# Reading a nanobody interface on a MarR family regulator

One serine on a target helix has a short stretch of nanobody loop gathered around it, held by packing and by a hydrogen bond between the two backbones. The target is a putative MarR family transcriptional regulator from Bifidobacterium.

Target sequence: MDVKEVIDRSYDVWFGMNHFYEEWAKSHGMTDNTLMIFYVISSIGPDVTPRMIIDKLHLPKQTVTSTLNVMEGKGYITRETSPHSGREKVIRLTDYGQGISDSVLAQLYEMESGAYSQLSPEERDEFTRINQKLLDLLHLD

Starting nanobody: QLQLVESGGGLVQAGGSMRLSCAASRNIDYMIVGWHRQAPGKQRELVAKIFRQNPTYADSVKGRFTISRDNTKNTVYLQMNSLKVEDTAVYYCAADDAVSKQQYWGQGTQVTVSS

Co-folded model of the target and the binder:
């Protein structure tokens, strides 16, 4: 397969995956940005700052800020004073938000595990290796 | 099959600190892992639980106890500070598969807080 064909097919897969996750999140009552913020908080927490979320997701500051505002308005999160800095508040899940987060992230894991487990161990290893290699190559230029 | 092994219990004076460990025989990242305790003559009660890095605490221990995990060791910790005589109990580690609802328990470790 030549380089142009690999690039073209990779875009098709990328678009398909983005659409799938947008629809999956919507079917669970949220945007993909909200889902990914729940994921980041549960991965890094506690004491997650908006800057940590921006850095992890590689999303524009305004996108993260507006999503956090919506989540706060829905009662999913609070913003609390950081013991390390008076300038940036930490994001914490409310009891209500944590219930939603834990439920949707468990369902996300079930869905993804169902798909990845149908790959052979060798396919899973090659998938992670090739994606990391490409990312590294892109950064060298 | 999942095995859970508690350690770190023992005798401590009121106001002291103690750290419990719960070592799992396999990966527990997407399990709800927690600590329950049972004092003599009392029902077993939830103390703290953690799903990924999202902790939940019983009101009686908020601000004094901290649950945490080390994913590289498949281990969950309960750091207990400002211990009170009322904290005396057998502490059990439990893990729930959030999807299948399968539940696993350790054998317990005794914590005794003396005045």
């Amino acid at each position: 397969m030549d380089v142009k064909e690999v690039i073209d097919r990779s875009y098709d897969v990328w678009f398909g995956m983005n659409h799938f996750y947008e629809e999956w999140a919507k079917s669970h009552g949220m945007t993909d940005n909200t889902l990914m913020i729940f994921y980041v908080i549960s991965s890094i927490g506690p004491d997650v700052t908006p800057r940590m979320i921006i850095d992890k997701l590689h999303l524009p500051k305004q996108t993260v800020t507006s999503t956090l505002n919506v989540m706060e308005g829905k009662g999913y999160i609070t913003r609390e004073t950081s013991p390390h800095s008076g300038r940036e508040k930490v994001i914490r899940l409310t009891d209500y938000g944590q219930g939603i987060s834990d439920s949707v992230l468990a369902q996300l894991y079930e869905m993804e595990s169902g798909a990845y487990s149908q790959l052979s161990p060798e396919e899973r290893d090659e998938f992670t290796r090739i994606n990391q290699k490409l990312l590294d190559l892109l950064h060298l230029d | 099959q999942l095995q859970l092994v508690e350690s770190g219990g023992g005798l401590v004076q009121a106001g002291g600190s103690m750290r419990l460990s719960c070592a799992a025989s396999r990966n527990i990242d997407y399990m709800i892992v927690g600590w329950h305790r049972q004092a003599p003559g009392k029902q077993r009660e939830l103390v703290a639980k953690i799903f990924r890095q999202n902790p939940t605490y019983a009101d009686s221990v908020k601000g004094r106890f901290t649950i945490s995990r080390d994913n590289t060791k498949n281990t969950v910790y309960l750091q207990m500070n400002s211990l009170k005589v009322e904290d005396t109990a057998v502490y059990y580690c439990a893990a729930d598969d959030a999807v299948s609802k399968q539940q696993y328990w350790g054998q317990g470790t005794q914590v005794t807080v003396s005045s």

Every structure here, and every verdict on whether a swap helps, harms or preserves binding, is computed rather than measured. Numbering runs sequentially along each chain and follows no antibody scheme.

That serine is the target's Ser42, and around it lie Arg52, Gln53 and Asn54 of the binder's CDR2 loop. The same loop hydrogen-bonds to target Gln98 and Asp102, and lays Phe51 against target Asp102 and Ala106. Further along this helical surface, Tyr30 of CDR1 meets target Tyr109, while Val99 of CDR3 rests on target Ala106 and Glu110. Each variant is made from the best design so far, the working design, and compared with it.

## Arg52→Leu/Thr56→Met

What happens when two polar CDR2 residues turn hydrophobic, in Arg52→Leu/Thr56→Met? The variant is predicted to bind worse and is set aside. Arg52 lies against target Tyr39, Ser42 and Ser43 and hydrogen-bonds to Ser42, whereas leucine keeps only the packing with Ser42. Met56 merely grazes target Gln98, to which threonine makes a hydrogen bond. Binder Asn54 gains a bond to Ser42, apparently too little compensation, though the cost cannot be divided between the swaps.

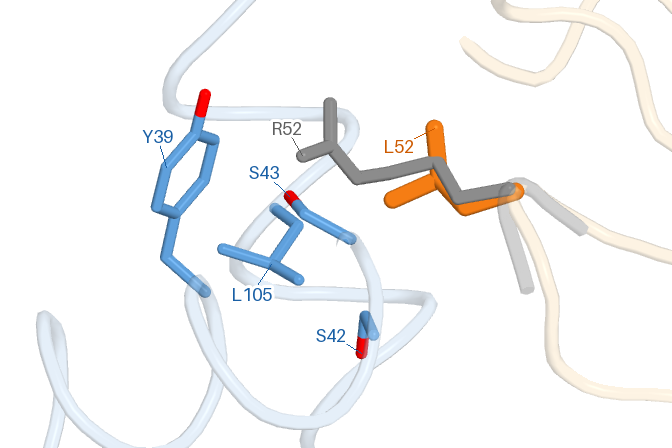
Arg52→Leu, with the old side chain in gray, the new one in orange, and target Tyr39, Ser42, Ser43 and Leu105 in blue. Throughout, dashed lines are the polar contacts of just the one model drawn; a bond that most other predictions lack is treated as absent in the text.

## Arg52→Phe

How does an aromatic ring fare here, with Arg52→Phe? The modelled interface deteriorates, so arginine stays. Phenylalanine touches target Ser42 and Leu105 but gives up Tyr39, Ser43 and the hydrogen bond. Binder Asn54 again picks up a bond to Ser42. Bulk alone seems an incomplete substitute for a long side chain with a polar tip.

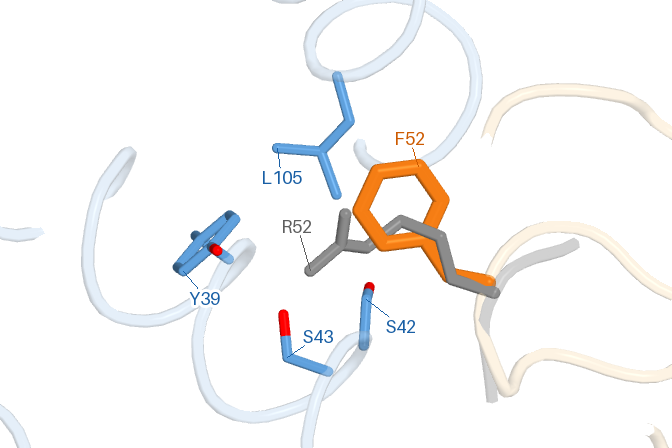
Arg52→Phe beside target Tyr39, Ser42, Ser43 and Leu105.

## Tyr30→Leu

What does Tyr30→Leu do in CDR1? It is predicted to be severely damaging and is dropped. Tyrosine rests against target Tyr109, but with leucine the nanobody can no longer be placed reliably on the target. A broad aromatic ring probably offers reach and surface that a shorter, branched side chain lacks.

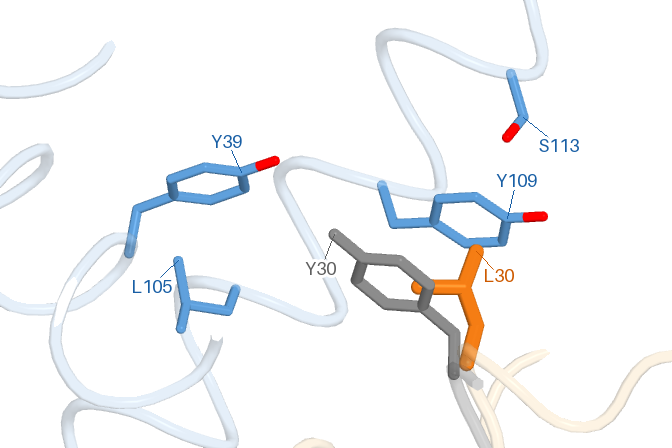
Tyr30→Leu, with the variant laid onto the earlier design's pose, near target Tyr39, Leu105, Tyr109 and Ser113.

## Ile28→Thr

And the nearby swap Ile28→Thr? This variant is predicted to bind better and becomes the working design. Neither residue holds a steady contact with the target, so the contacts do not explain the gain. An effect on the shape of CDR1 is one possibility.

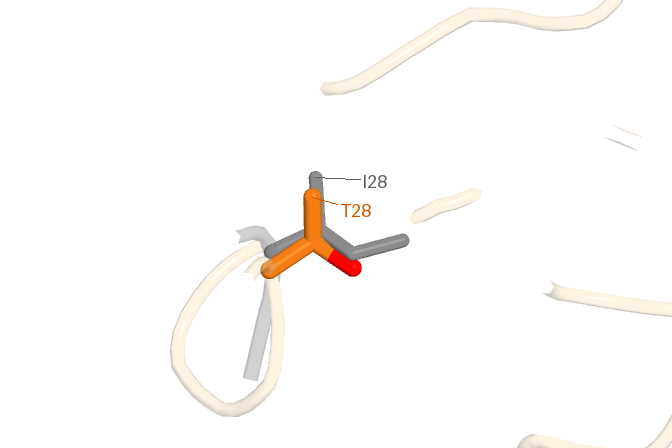
Ile28→Thr, with no target residue close enough to be drawn.

## Arg52→Ala

What follows when Arg52→Ala trims this CDR2 side chain to a methyl group? The nanobody is predicted to bind far more weakly, and the swap is discarded. In the working design, arginine lies along target Tyr39, Ser42 and Ser43 and hydrogen-bonds to both serines. Alanine has neither that reach nor a side-chain donor, which may be why no dependable binding arrangement emerges.

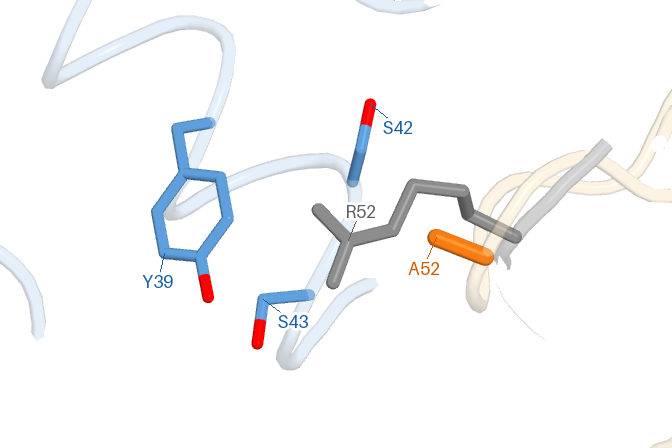
Arg52→Ala beside target Tyr39, Ser42 and Ser43.

## Phe51→Arg

With target Asp102 close by, what does a positive charge from Phe51→Arg bring to CDR2? The modelled interface deteriorates sharply, and phenylalanine is retained. Its ring covers target Asp102, Leu105 and Ala106, while the arginine variant has no trustworthy placement. Despite the aspartate, this patch appears to act mainly as a surface for nonpolar packing.

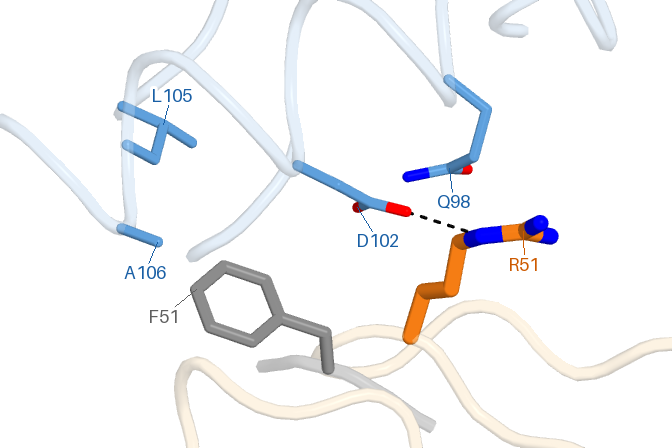
Phe51→Arg facing target Gln98, Asp102, Leu105 and Ala106.

## Arg52→Gly

What if Arg52→Gly removes the side chain altogether? Predicted binding is far worse, and the working design stands. Arginine's contacts with target Tyr39, Ser42 and Ser43 give way to an uncertain docking. Glycine also frees the backbone, which could loosen CDR2 just where it meets the target.

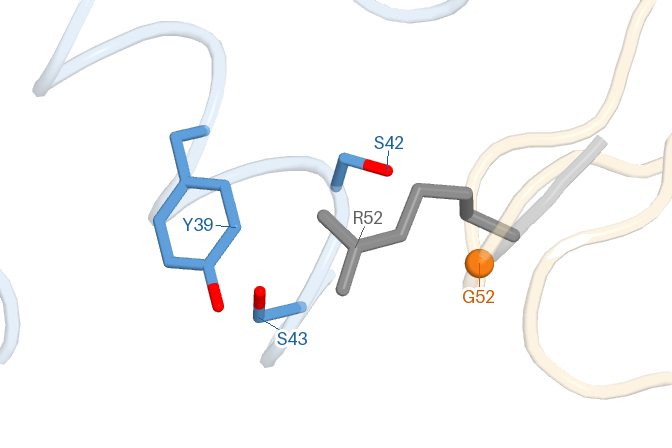
Arg52→Gly near target Tyr39, Ser42 and Ser43.

## Arg52→Asn

How does a neutral hydrogen-bonding group serve, in Arg52→Asn? It is predicted to be highly damaging and is not kept. The model cannot settle where the binder sits. An amide can bond to serine in principle, but asparagine is probably too short to span target Tyr39, Ser42 and Ser43 as arginine does.

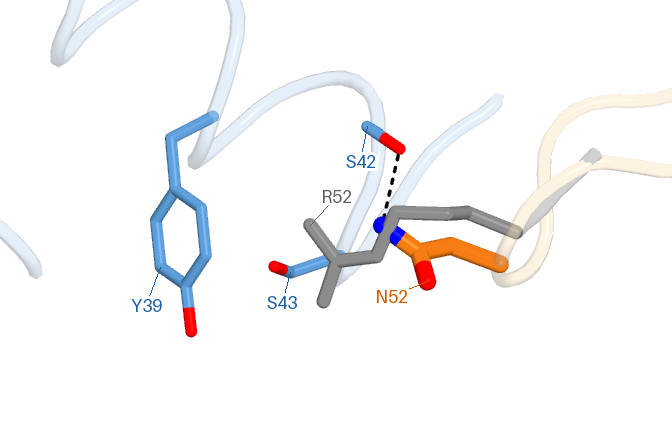
Arg52→Asn with target Tyr39, Ser42 and Ser43.

## Arg52→Val

What about a compact hydrophobic residue, through Arg52→Val? This variant is predicted to bind much more weakly, so arginine remains. No reliable arrangement replaces its hold on target Tyr39, Ser42 and Ser43. Leucine and phenylalanine cost less, albeit in the starting design, which suggests that larger side chains preserve part of arginine's role.

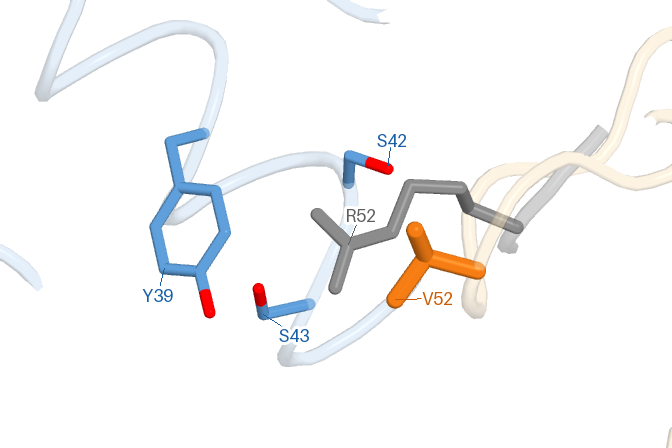
Arg52→Val next to target Tyr39, Ser42 and Ser43.

## Ala98→Leu

What comes of enlarging a CDR3 residue with Ala98→Leu? The modelled interface improves, and leucine joins Thr28 in the working design. Alanine only brushes target Ala106, whereas leucine fits against both Asp102 and Ala106. Its neighbor Val99 adds packing with target Ala106 and Gln107 relative to the previous working design.

There are losses too: binder Arg52 leaves target Tyr39, binder Gln53 stops packing against target Ser42, and binder Asn54 loses its bond to target Asp102. Fuller nonpolar coverage of the helix plausibly outweighs them.

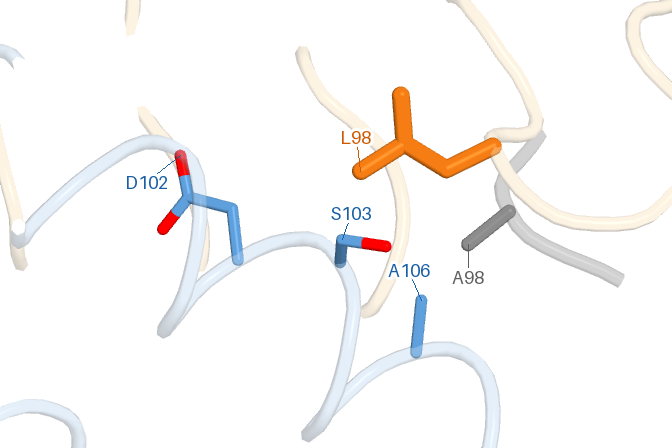
Ala98→Leu, with the old binder laid onto the new pose, beside target Asp102, Ser103 and Ala106.

## Ile32→Thr/Phe51→Val

How do smaller residues in CDR1 and CDR2 behave, in Ile32→Thr/Phe51→Val? Together they are predicted to be very damaging, and neither is kept. Position 32 loses its faint touch on target Asp102, and Val51 reaches Asp102 but no longer Leu105 or Ala106. Binder Asn54 also leaves target Ser42, and both its backbone and binder Thr56 lose hydrogen bonds to target Gln98. The disturbance seems to spread along CDR2, though this variant alone cannot show which swap is responsible.

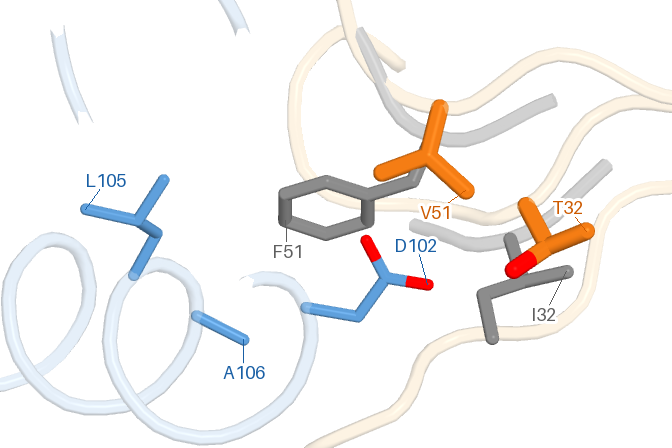
Ile32→Thr/Phe51→Val facing target Asp102, Leu105 and Ala106.

## Thr56→Asn/Asp97→Asn

How do asparagines in CDR2 and CDR3 behave, in Thr56→Asn/Asp97→Asn? The variant is predicted to bind more tightly, and both swaps enter the working design. Where threonine bonds only to target Gln98, Asn56 bonds to target Asp95 as well, as suits an amide that can both donate and accept. Binder Arg52 recovers target Tyr39, and binder Asn54 recovers its bond to target Asp102. Binder position 97 has no steady target contact before or after, but removing its charge could still matter, so the credit belongs to the pair.

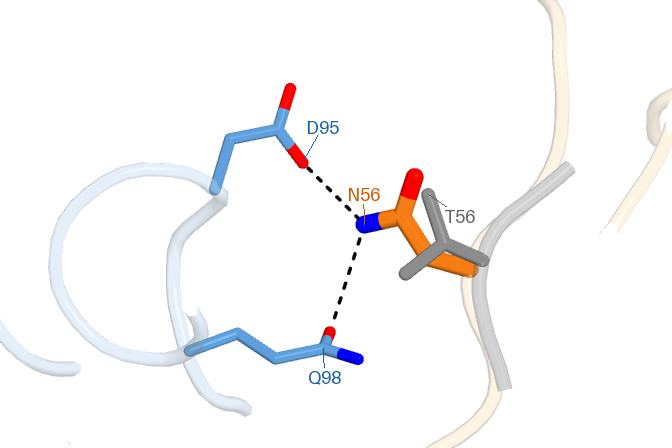
Thr56→Asn with target Asp95 and Gln98.

## Phe51→Leu/Pro55→Asn

What does Phe51→Leu/Pro55→Asn do to CDR2? The nanobody is predicted to bind far worse, and the pair is dropped. In the working design, Phe51 covers target Asp102, Leu105 and Ala106, and Pro55 rests on target Pro46. The variant cannot be positioned with confidence. Losing the aromatic surface, proline's backbone restraint, or both could account for this.

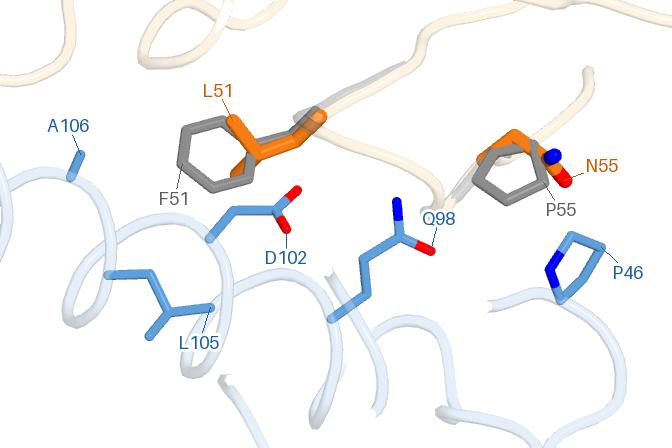
Phe51→Leu/Pro55→Asn, with the variant laid onto the earlier design's pose, near target Pro46, Gln98, Asp102, Leu105 and Ala106.

## Arg52→Gly/Asn56→Val

Where does Arg52→Gly/Asn56→Val take the same loop? The modelled interface deteriorates greatly, leaving the working design as it is. Gly52 scarcely meets target Ser42, without arginine's hydrogen bond or its contact with Tyr39. Val56 only skims target Gln98, and its side chain cannot bond to that residue or to Asp95. Binder Asn54 finds a bond to the backbone of target Ile41 but loses packing with Ser42, Leu93 and Gln98. Both swaps remove polar contacts, so both may contribute.

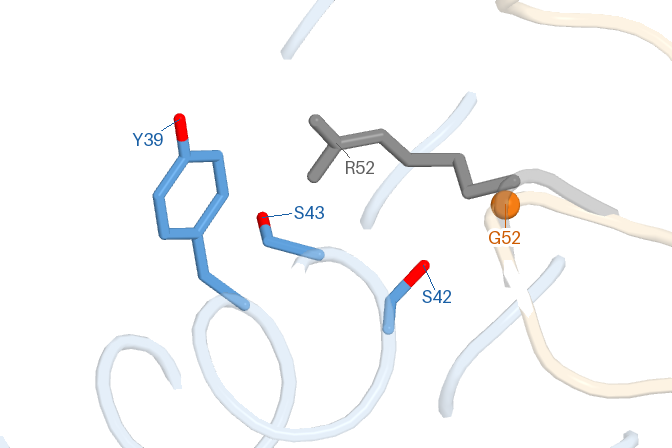
Arg52→Gly beside target Tyr39, Ser42 and Ser43.

## Gln53→Asn

What changes when Gln53→Asn shortens a CDR2 amide by one carbon? The swap is predicted to be tolerated, with no clear gain, so glutamine stays. The main-chain hydrogen bond with target Ser42 and the packing against Gly45 both survive. Asparagine trades packing with target Ser43 for hydrogen bonds to the backbone of Ser42 and Ser43, apparently an even exchange.

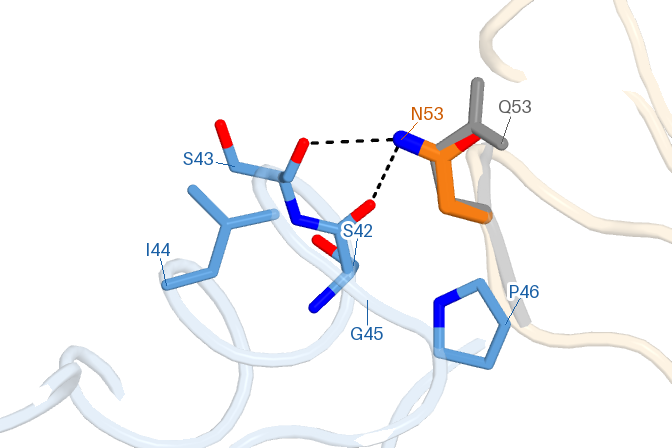
Gln53→Asn alongside target Ser42, Ser43, Ile44, Gly45 and Pro46.

## Phe51→Val

What does Phe51→Val do on its own? The variant is predicted to bind far more weakly and is set aside. Valine keeps target Asp102 but misses Leu105 and Ala106. Although binder Tyr30 picks up Ala106, binder Arg52, Gln53 and Asn54 lose packing with target Tyr39, Gly45 and Ser42, respectively. The swap thus does harm without Ile32→Thr, perhaps because the ring helps seat the whole of CDR2.

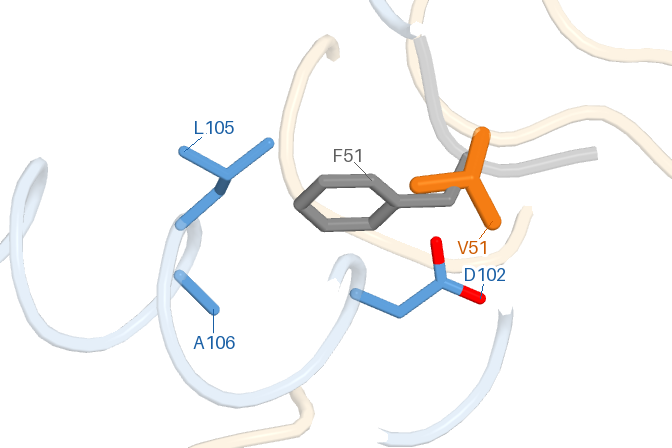
Phe51→Val facing target Asp102, Leu105 and Ala106.

## Asn54→Leu

How does CDR2 respond when Asn54→Leu replaces an amide with a hydrocarbon of similar shape? Predicted binding is about the same, and asparagine is retained. Asn54 lies against target Ser42, Leu93 and Gln98, bonding to Asp102 and, through its backbone, to Gln98. Leucine loses those bonds and Leu93 but adds target Ile41, Gly45 and Pro46. Meanwhile binder Gln53 leaves Gly45, and binder Asn56 loses its bond to target Asp95. Broader packing seems to offset the missing polar contacts.

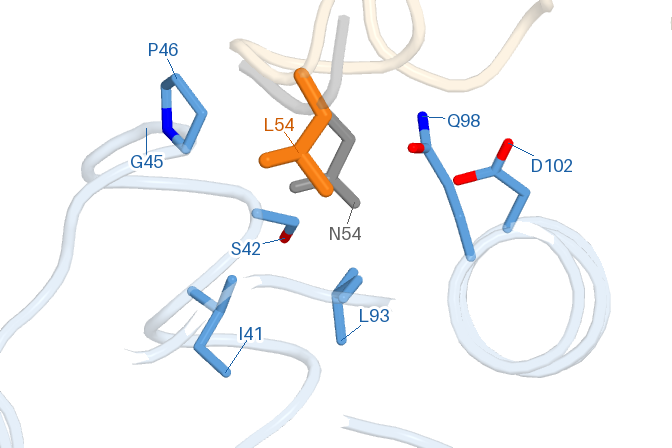
Asn54→Leu among target Ile41, Ser42, Gly45, Pro46, Leu93, Gln98 and Asp102.

## What this target wants

The best design carries Ile28→Thr/Thr56→Asn/Asp97→Asn/Ala98→Leu. It is predicted to bind far better than the starting nanobody, and its interface is modelled with confidence.

Final sequence: QLQLVESGGGLVQAGGSMRLSCAASRNTDYMIVGWHRQAPGKQRELVAKIFRQNPNYADSVKGRFTISRDNTKNTVYLQMNSLKVEDTAVYYCAADNLVSKQQYWGQGTQVTVSS

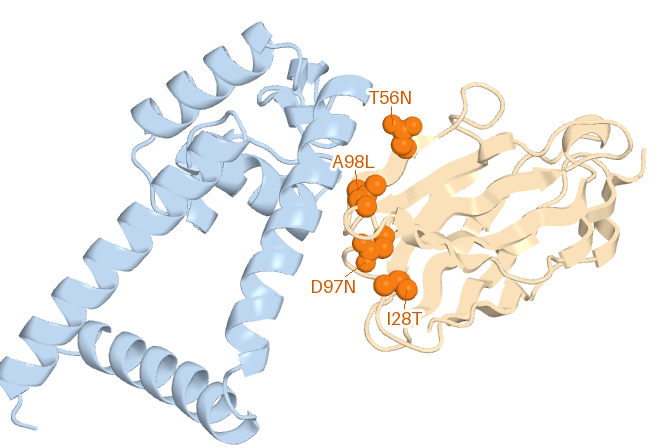
The whole final complex, with the target in pale blue, the binder in pale orange, and side chains that differ from the start as orange spheres.

The predictions favor a binder built around three large side chains: an aromatic Tyr30 against target Tyr109, an aromatic Phe51 over target Asp102, Leu105 and Ala106, and a long, hydrogen-bonding Arg52 at target Tyr39 and Ser42. They also favor leucine at binder position 98, which covers the helix around target Ala106 together with binder Val99. An amide at binder position 56, linking target Asp95 and Gln98, is favored in company with binder Asn97, and Thr28 helps for reasons the contacts do not reveal.

Binder positions 53 and 54 allow some freedom, accepting a shorter amide and a leucine, respectively. The predictions argue against leucine at binder position 30, a smaller or positively charged residue at 51, and every replacement tried for Arg52, above all the short ones.